# Mutating a minibinder against an IDEAL domain-containing protein

Our target is an IDEAL domain-containing protein from Alkalihalophilus, or possibly one domain of it, and our binder is a 90-residue miniprotein.

The target sequence: MVHIHTYFILDKPKKTETVELSHLTKTEIDVIKHQPVFPGYIEIIHNDQLILGKRYQDSVDHFWLNLIDGLEKLKRTGAYSIDFLYQPLRLQLLINDTRLSLSILHDETCIESWDLPKEQAIISMLHAAEEFMALINQDTFTLFQSEIGSIQQKLTDLNTFYKT

The starting design: MTGEELLDFVLAIVKAQQSGVEDVEHDLYTRDDGSLVLELTYVADGYDYFIRIIVHPDGSVDAEVRSNDPNVNVDALAKYFRDRVRRKNS

A model of the two together, with the target as the first chain:
Amino acid sequence: MVHIHTYFILDKPKKTETVELSHLTKTEIDVIKHQPVFPGYIEIIHNDQLILGKRYQDSVDHFWLNLIDGLEKLKRTGAYSIDFLYQPLRLQLLINDTRLSLSILHDETCIESWDLPKEQAIISMLHAAEEFMALINQDTFTLFQSEIGSIQQKLTDLNTFYKT
Amino acid sequence: MTGEELLDFVLAIVKAQQSGVEDVEHDLYTRDDGSLVLELTYVADGYDYFIRIIVHPDGSVDAEVRSNDPNVNVDALAKYFRDRVRRKNS
């Protein structure tokens, strides 16, 4: 099974904490709803292997919005990449038949890579993207409201595209 | 979108993502063709940043980021701001 988790990095008094999306408390949601971006990272678990994780932190809104934008291209061409903002890195996704390869590139050199069952990985990515969108679709996330409609429509189209 | 709305949005993103933001200065103006221009300079963690955002009358957006921070991907960050501002303005 491929499990995907979104972690938020929260600056609290006296310490910085990481909190998984499904474990955000009401108080923590009240804090982040006023932010236009969400520092954090993605963690993928497959056969007890940890993929990505805290080492590859950046902005989780950047990650999910770019992935939603790029999943159609990934199916059509077999390749898609997401550039990190605050690390000199790029996440590359490549399809090879029934496999999906994820690679971290630094100056076009692969420094770490993982291999996943394609169908399970894409289904899990769509599910995790839906969980992220359900969070920010709440009316109290006012700084994202003008963007949500077009992103939600693209996510709906992707579910049709990949699941039919 | 007004110039003040553009400044507030971009600066809110900067402050949410970066630590030690200080020495913030900006310029807001409209070009003769009606394009709205924001130029923002600041320091974050001792590194210099410059961001230029241009919102054209047709709704298209251009962005440029320059910095001496060795870890920032200036082209990716420029694309990020361009996309966020375009979506905000639509």

The site brings together several stretches of the target: P36 and V37 in one loop, L85 to Q87 in another, D61 and H62 in a helix, and a helical patch around F144 and E147. The binder meets them with two helices and nearby loops.

Everything we discuss, from structures to the direction of each binding change, comes from computation, with no measurement to confirm it. Each mutant is compared with the parent sequence, the best design up to that point, and mutations always refer to the binder.

## Q17L

We begin in the first helix, where Q17 rests against target V37 and Y86 and hydrogen-bonds to the latter. Leucine here is predicted to weaken binding. It keeps the packing but cannot make the hydrogen bond, and the backbone link from binder N71 to target Q87 also disappears. A polar tip seems useful here.

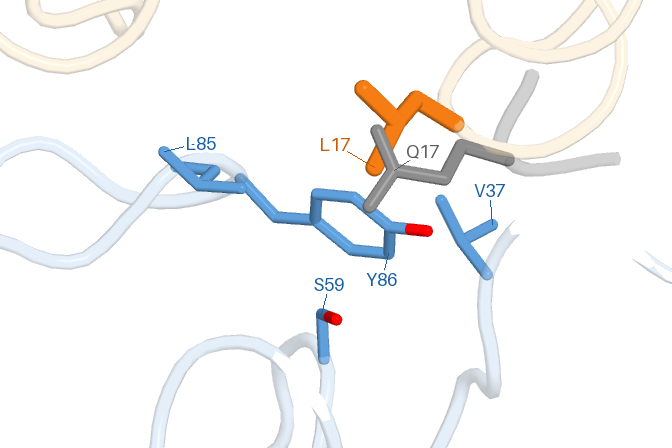
Q17L beside target V37, L85 and Y86, with the old side chain gray, the new one orange and target residues blue. In every panel, a dashed line is a polar contact in that particular model; the discussion ignores those that don't recur across predictions.

## R84E

In the second helix, R84 forms salt bridges with target D61 and E147, packs against F144 and E147, and hydrogen-bonds to the P36 backbone. Reversing its charge is predicted to be neutral. The glutamate loses those contacts and sits near the like-charged D61. New packing may compensate, as binder F9 reaches target P36 and L143.

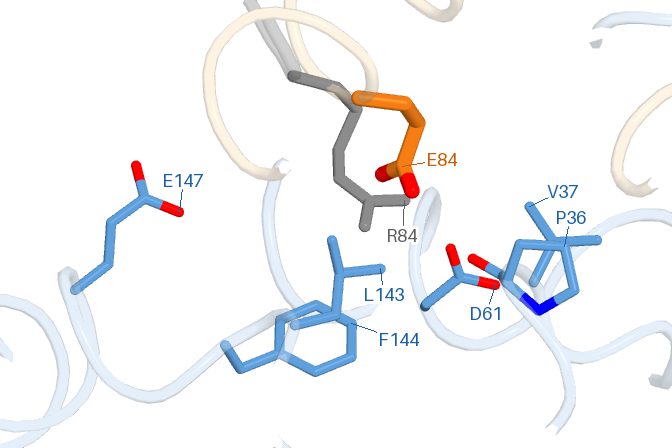
R84E with target P36, D61, F144 and E147.

## Y80H

One turn earlier, Y80 lies against target V37, H62 and L85 and hydrogen-bonds to D61. The histidine mutant is expected to bind about as well as the parent sequence. Its smaller ring retains H62 and L85, while binder Q17 finds the target's D58 backbone. Gains and losses appear to balance.

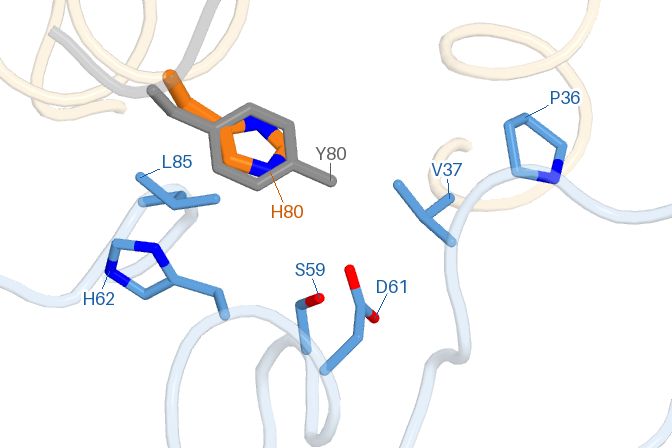
Y80H among target V37, D61, H62 and L85.

## L77A

L77, also in the second helix, packs against target L85 and Y86. With alanine, we get what is expected to be a much weaker binder. The remaining methyl group only grazes L85, so the mutation probably removes a central hydrophobic contact.

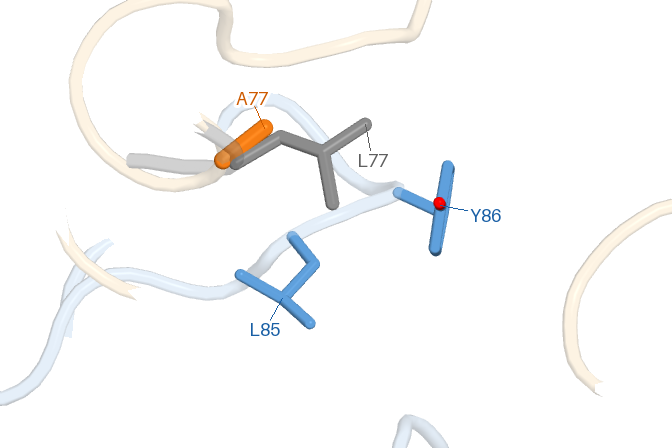
L77A facing target L85 and Y86.

## K88E

Near the end of that helix, K88 just brushes target L143, S146 and E147. Glutamate is predicted to be deleterious. It makes no lasting contact, and binder R84 loses its salt bridge to target E147. Added negative charge may be unwelcome near this acidic residue.

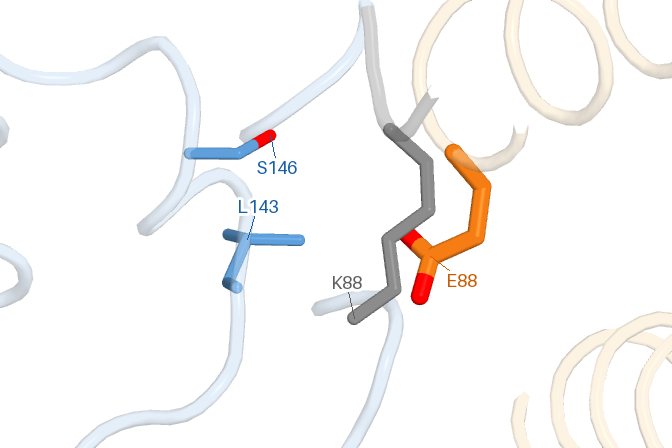
K88E near target L143 and S146.

## Q17R

Back to Q17, with its packing on target V37 and Y86 and its hydrogen bond to Y86. Arginine is predicted to strengthen binding, and this mutant becomes the parent sequence. R17 keeps V37, hydrogen-bonds to target S59 and forms a salt bridge with D61, while its backbone bonds to that of P36. A long, positive side chain plausibly reaches polar partners that leucine cannot use.

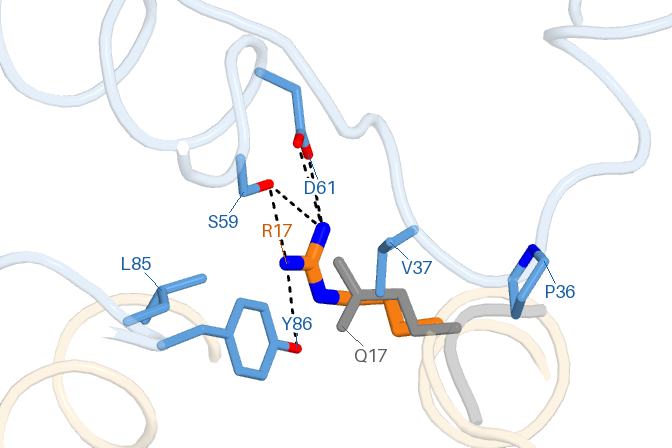
Q17R with target V37, S59, D61 and Y86, the old binder superimposed on the new pose.

## I13L

In the current parent sequence, I13 of the first helix only skims target L143. Swapping it for its isomer leucine is predicted to weaken binding greatly. L13 has no stable target contact, and packing is lost between binder L77 and target L85, and between binder Y80 and target H62. Perhaps isoleucine's shape helps position the helices, since its own contact hardly explains the effect.

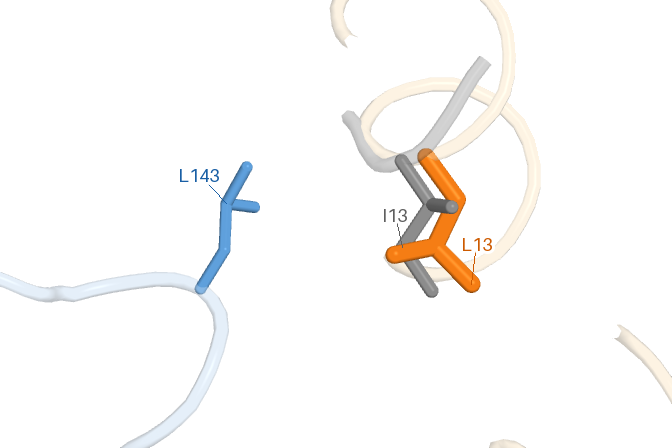
I13L next to target L143.

## S19M

S19 sits in the loop after the first helix, in glancing contact with target P36. Methionine is predicted to be neutral. It finds no consistent partner, which suggests that this position lies at the margin of the interface.

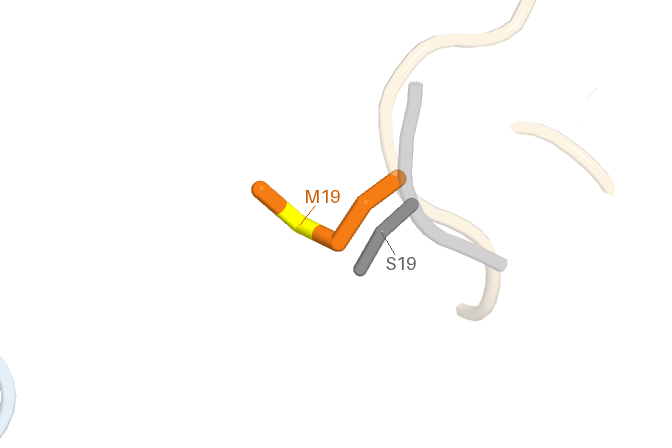
S19M, with the old binder overlaid on the new pose and no target residue near enough to draw.

## R84F

R84 now hydrogen-bonds to the target's L143 backbone, packs against F144 and E147, and forms a salt bridge with E147. Phenylalanine is predicted to be strongly deleterious. The ring does pack, against target P36, V37 and L143, but the polar contacts vanish, as does binder N73's hydrogen bond to the target F84 backbone. A rigid, nonpolar ring may fit this partly polar spot poorly.

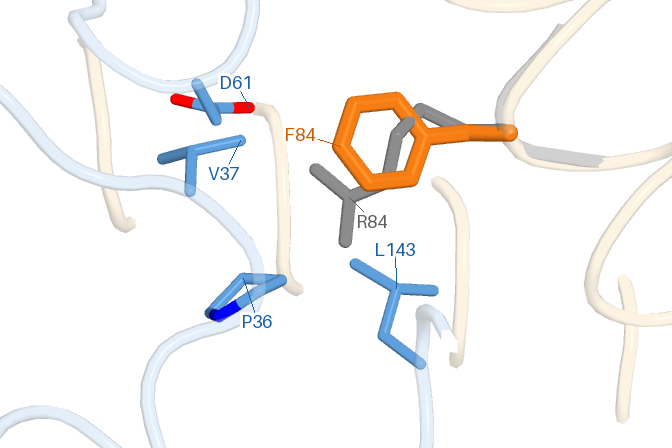
R84F with target P36, V37 and L143, the old binder superimposed on the new pose.

## A76K

A76, in the second helix, tucks against target D83 and L85. The lysine mutant is expected to be a far weaker binder. No reliable bound arrangement emerges, so we cannot read its contacts. There may be too little room for lysine, despite the nearby aspartate.

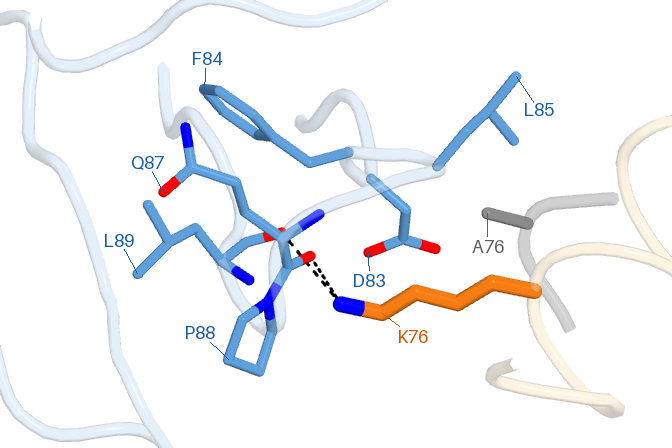
A76K beside target D83, F84 and L85.

## Y80K

Y80 currently hydrogen-bonds to target D61 and leans on H62. Lysine is predicted to weaken binding sharply. Again the model cannot place the binder with confidence. Since histidine was tolerated in the starting design, we can infer that a ring matters more here than a charge complementary to D61.

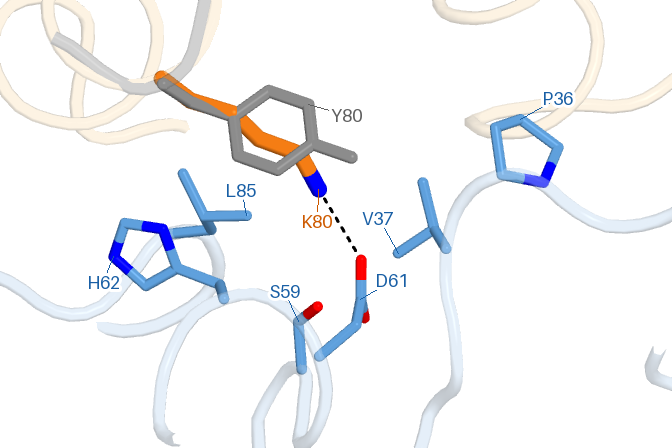
Y80K among target V37, D61, H62 and L85.

## Y80W

What about tryptophan in place of the same tyrosine, with its contacts to target D61 and H62? This mutant is expected to be a weaker binder. W80 packs against target V37, H62 and L85, but loses the D61 hydrogen bond. Histidine lost that bond too without a predicted penalty, so the larger ring may be the problem.

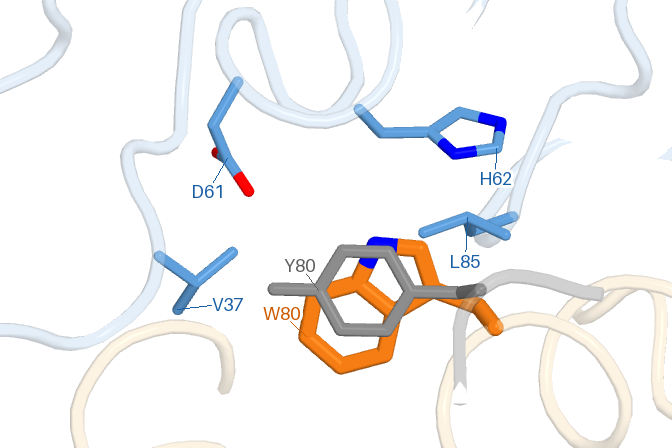
Y80W with target V37, D61, H62 and L85.

## A76L

We return to A76, against target D83 and L85, and try leucine. The mutation is predicted to be highly deleterious. L76 touches the same residues, but binder V72 leaves target Y86, and binder N73 loses its hydrogen bonds to the target backbone at F84 and L85. Together with lysine, this suggests that bulk here pries the neighboring loop off the target.

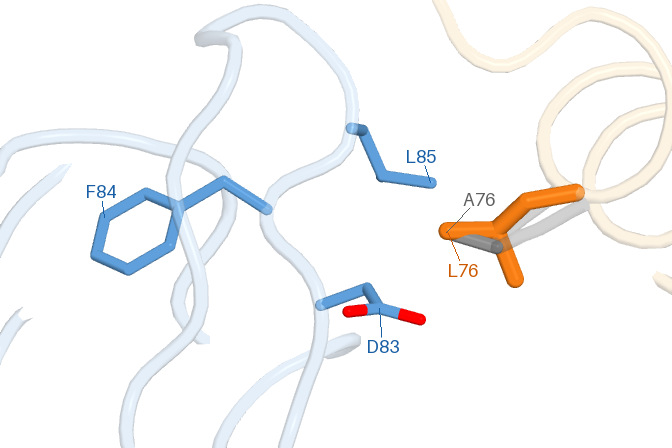
A76L against target D83, F84 and L85.

## R84Q

Next, glutamine replaces R84, which contacts the target's L143 backbone, F144 and E147. This is predicted to be beneficial, and we carry it forward alongside Q17R. Q84 hydrogen-bonds to the target's P36 backbone, and binder F9 packs against P36 and L143, as it did with glutamate. A medium-sized polar residue may let the first helix settle in, with glutamine avoiding both glutamate's repulsion and phenylalanine's bulk.

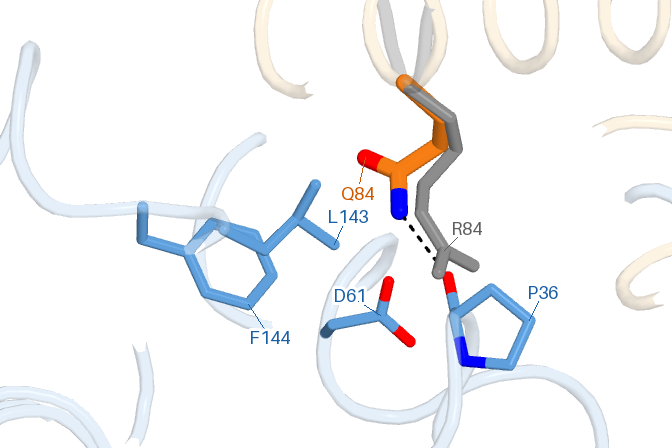
R84Q with target P36, D61, L143 and F144, the old binder overlaid on the new pose.

## R86E

In this parent sequence, R86 of the second helix forms a salt bridge with target E147. Charge reversal is predicted to weaken binding. E86 has no persistent target contact, and the lost attraction is the likely cause.

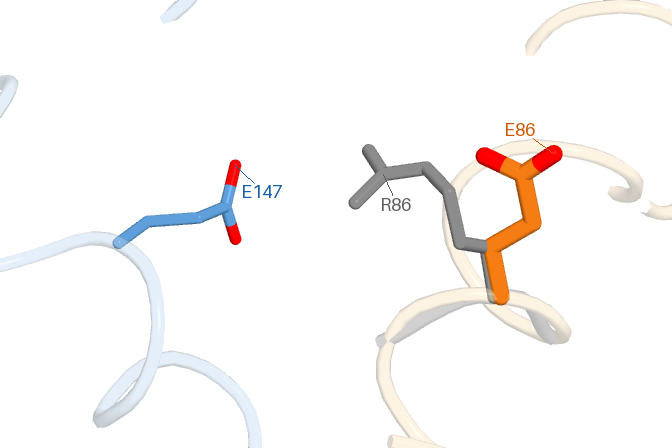
R86E near target E147.

## N71S

Loop residue N71 makes a backbone-to-backbone hydrogen bond with target Q87 and packs against P88. Serine is predicted to leave binding essentially unchanged. The packing goes but the hydrogen bond stays, so the backbone seems to matter more than the side chain.

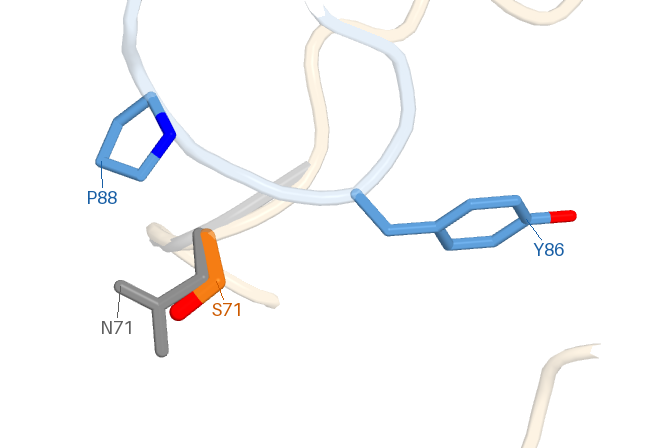
N71S beside target Y86 and P88.

## A16I

In the first helix, A16 lightly touches target V37 and P39. The isoleucine mutant is expected to be a stronger binder, and we keep it. I16 packs against target Q35, P36, V37 and P39, and binder I13 gains contact with V37. The branched side chain probably covers a largely nonpolar surface that alanine left exposed.

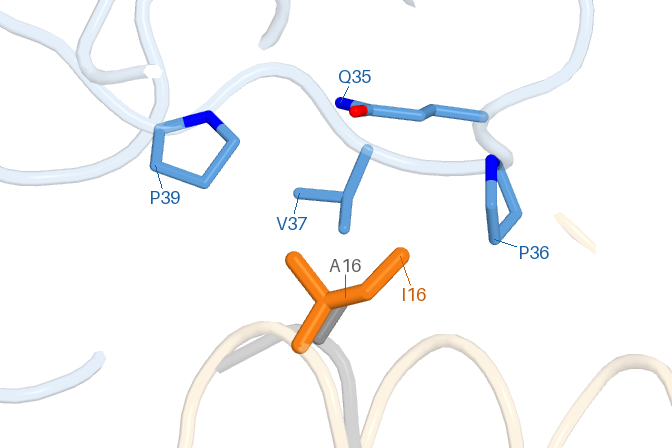
A16I against target Q35, P36, V37 and P39.

## The resulting design

The best design combines A16I, Q17R and R84Q. It is expected to be a much stronger binder than the starting design, and its interface is modelled with confidence.

Its sequence: MTGEELLDFVLAIVKIRQSGVEDVEHDLYTRDDGSLVLELTYVADGYDYFIRIIVHPDGSVDAEVRSNDPNVNVDALAKYFRDQVRRKNS

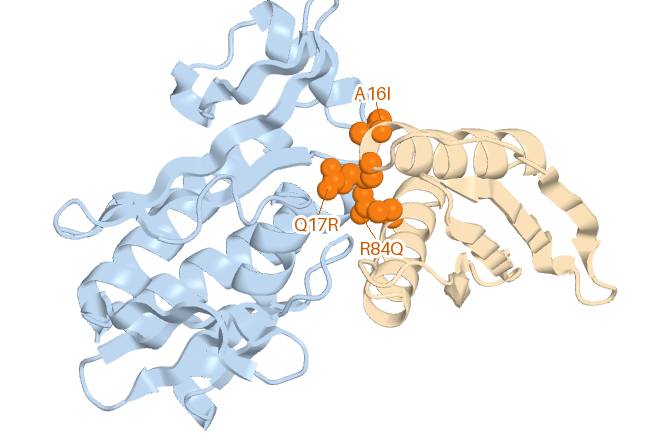
The whole final complex, with the target pale blue, the binder pale orange and side chains that differ from the start as orange spheres.

## What this target wants

The predictions favor hydrophobic cover for the target's P36 and V37, supplied by binder F9, A12, I13 and I16, and for its L85 and Y86, supplied by binder L77. At position 80 they favor a moderately sized ring, tyrosine or histidine. A small residue at 76 appears to let binder N71 and N73 pair with the target backbone.

Around this core, they favor arginine at binder position 17, which in the final model pairs with target D58 and S59, and neutral, polar glutamine at 84. Positive charge suits the end of the second helix, where binder R86 and R87 meet target E147. Binder positions 19 and 71 tolerate the substitutions tried.

The changes to avoid, by these predictions, are leucine at 13 or 17, bulk at 76, trimming 77 to alanine, lysine or tryptophan at 80, phenylalanine at 84, and glutamate at 86 or 88.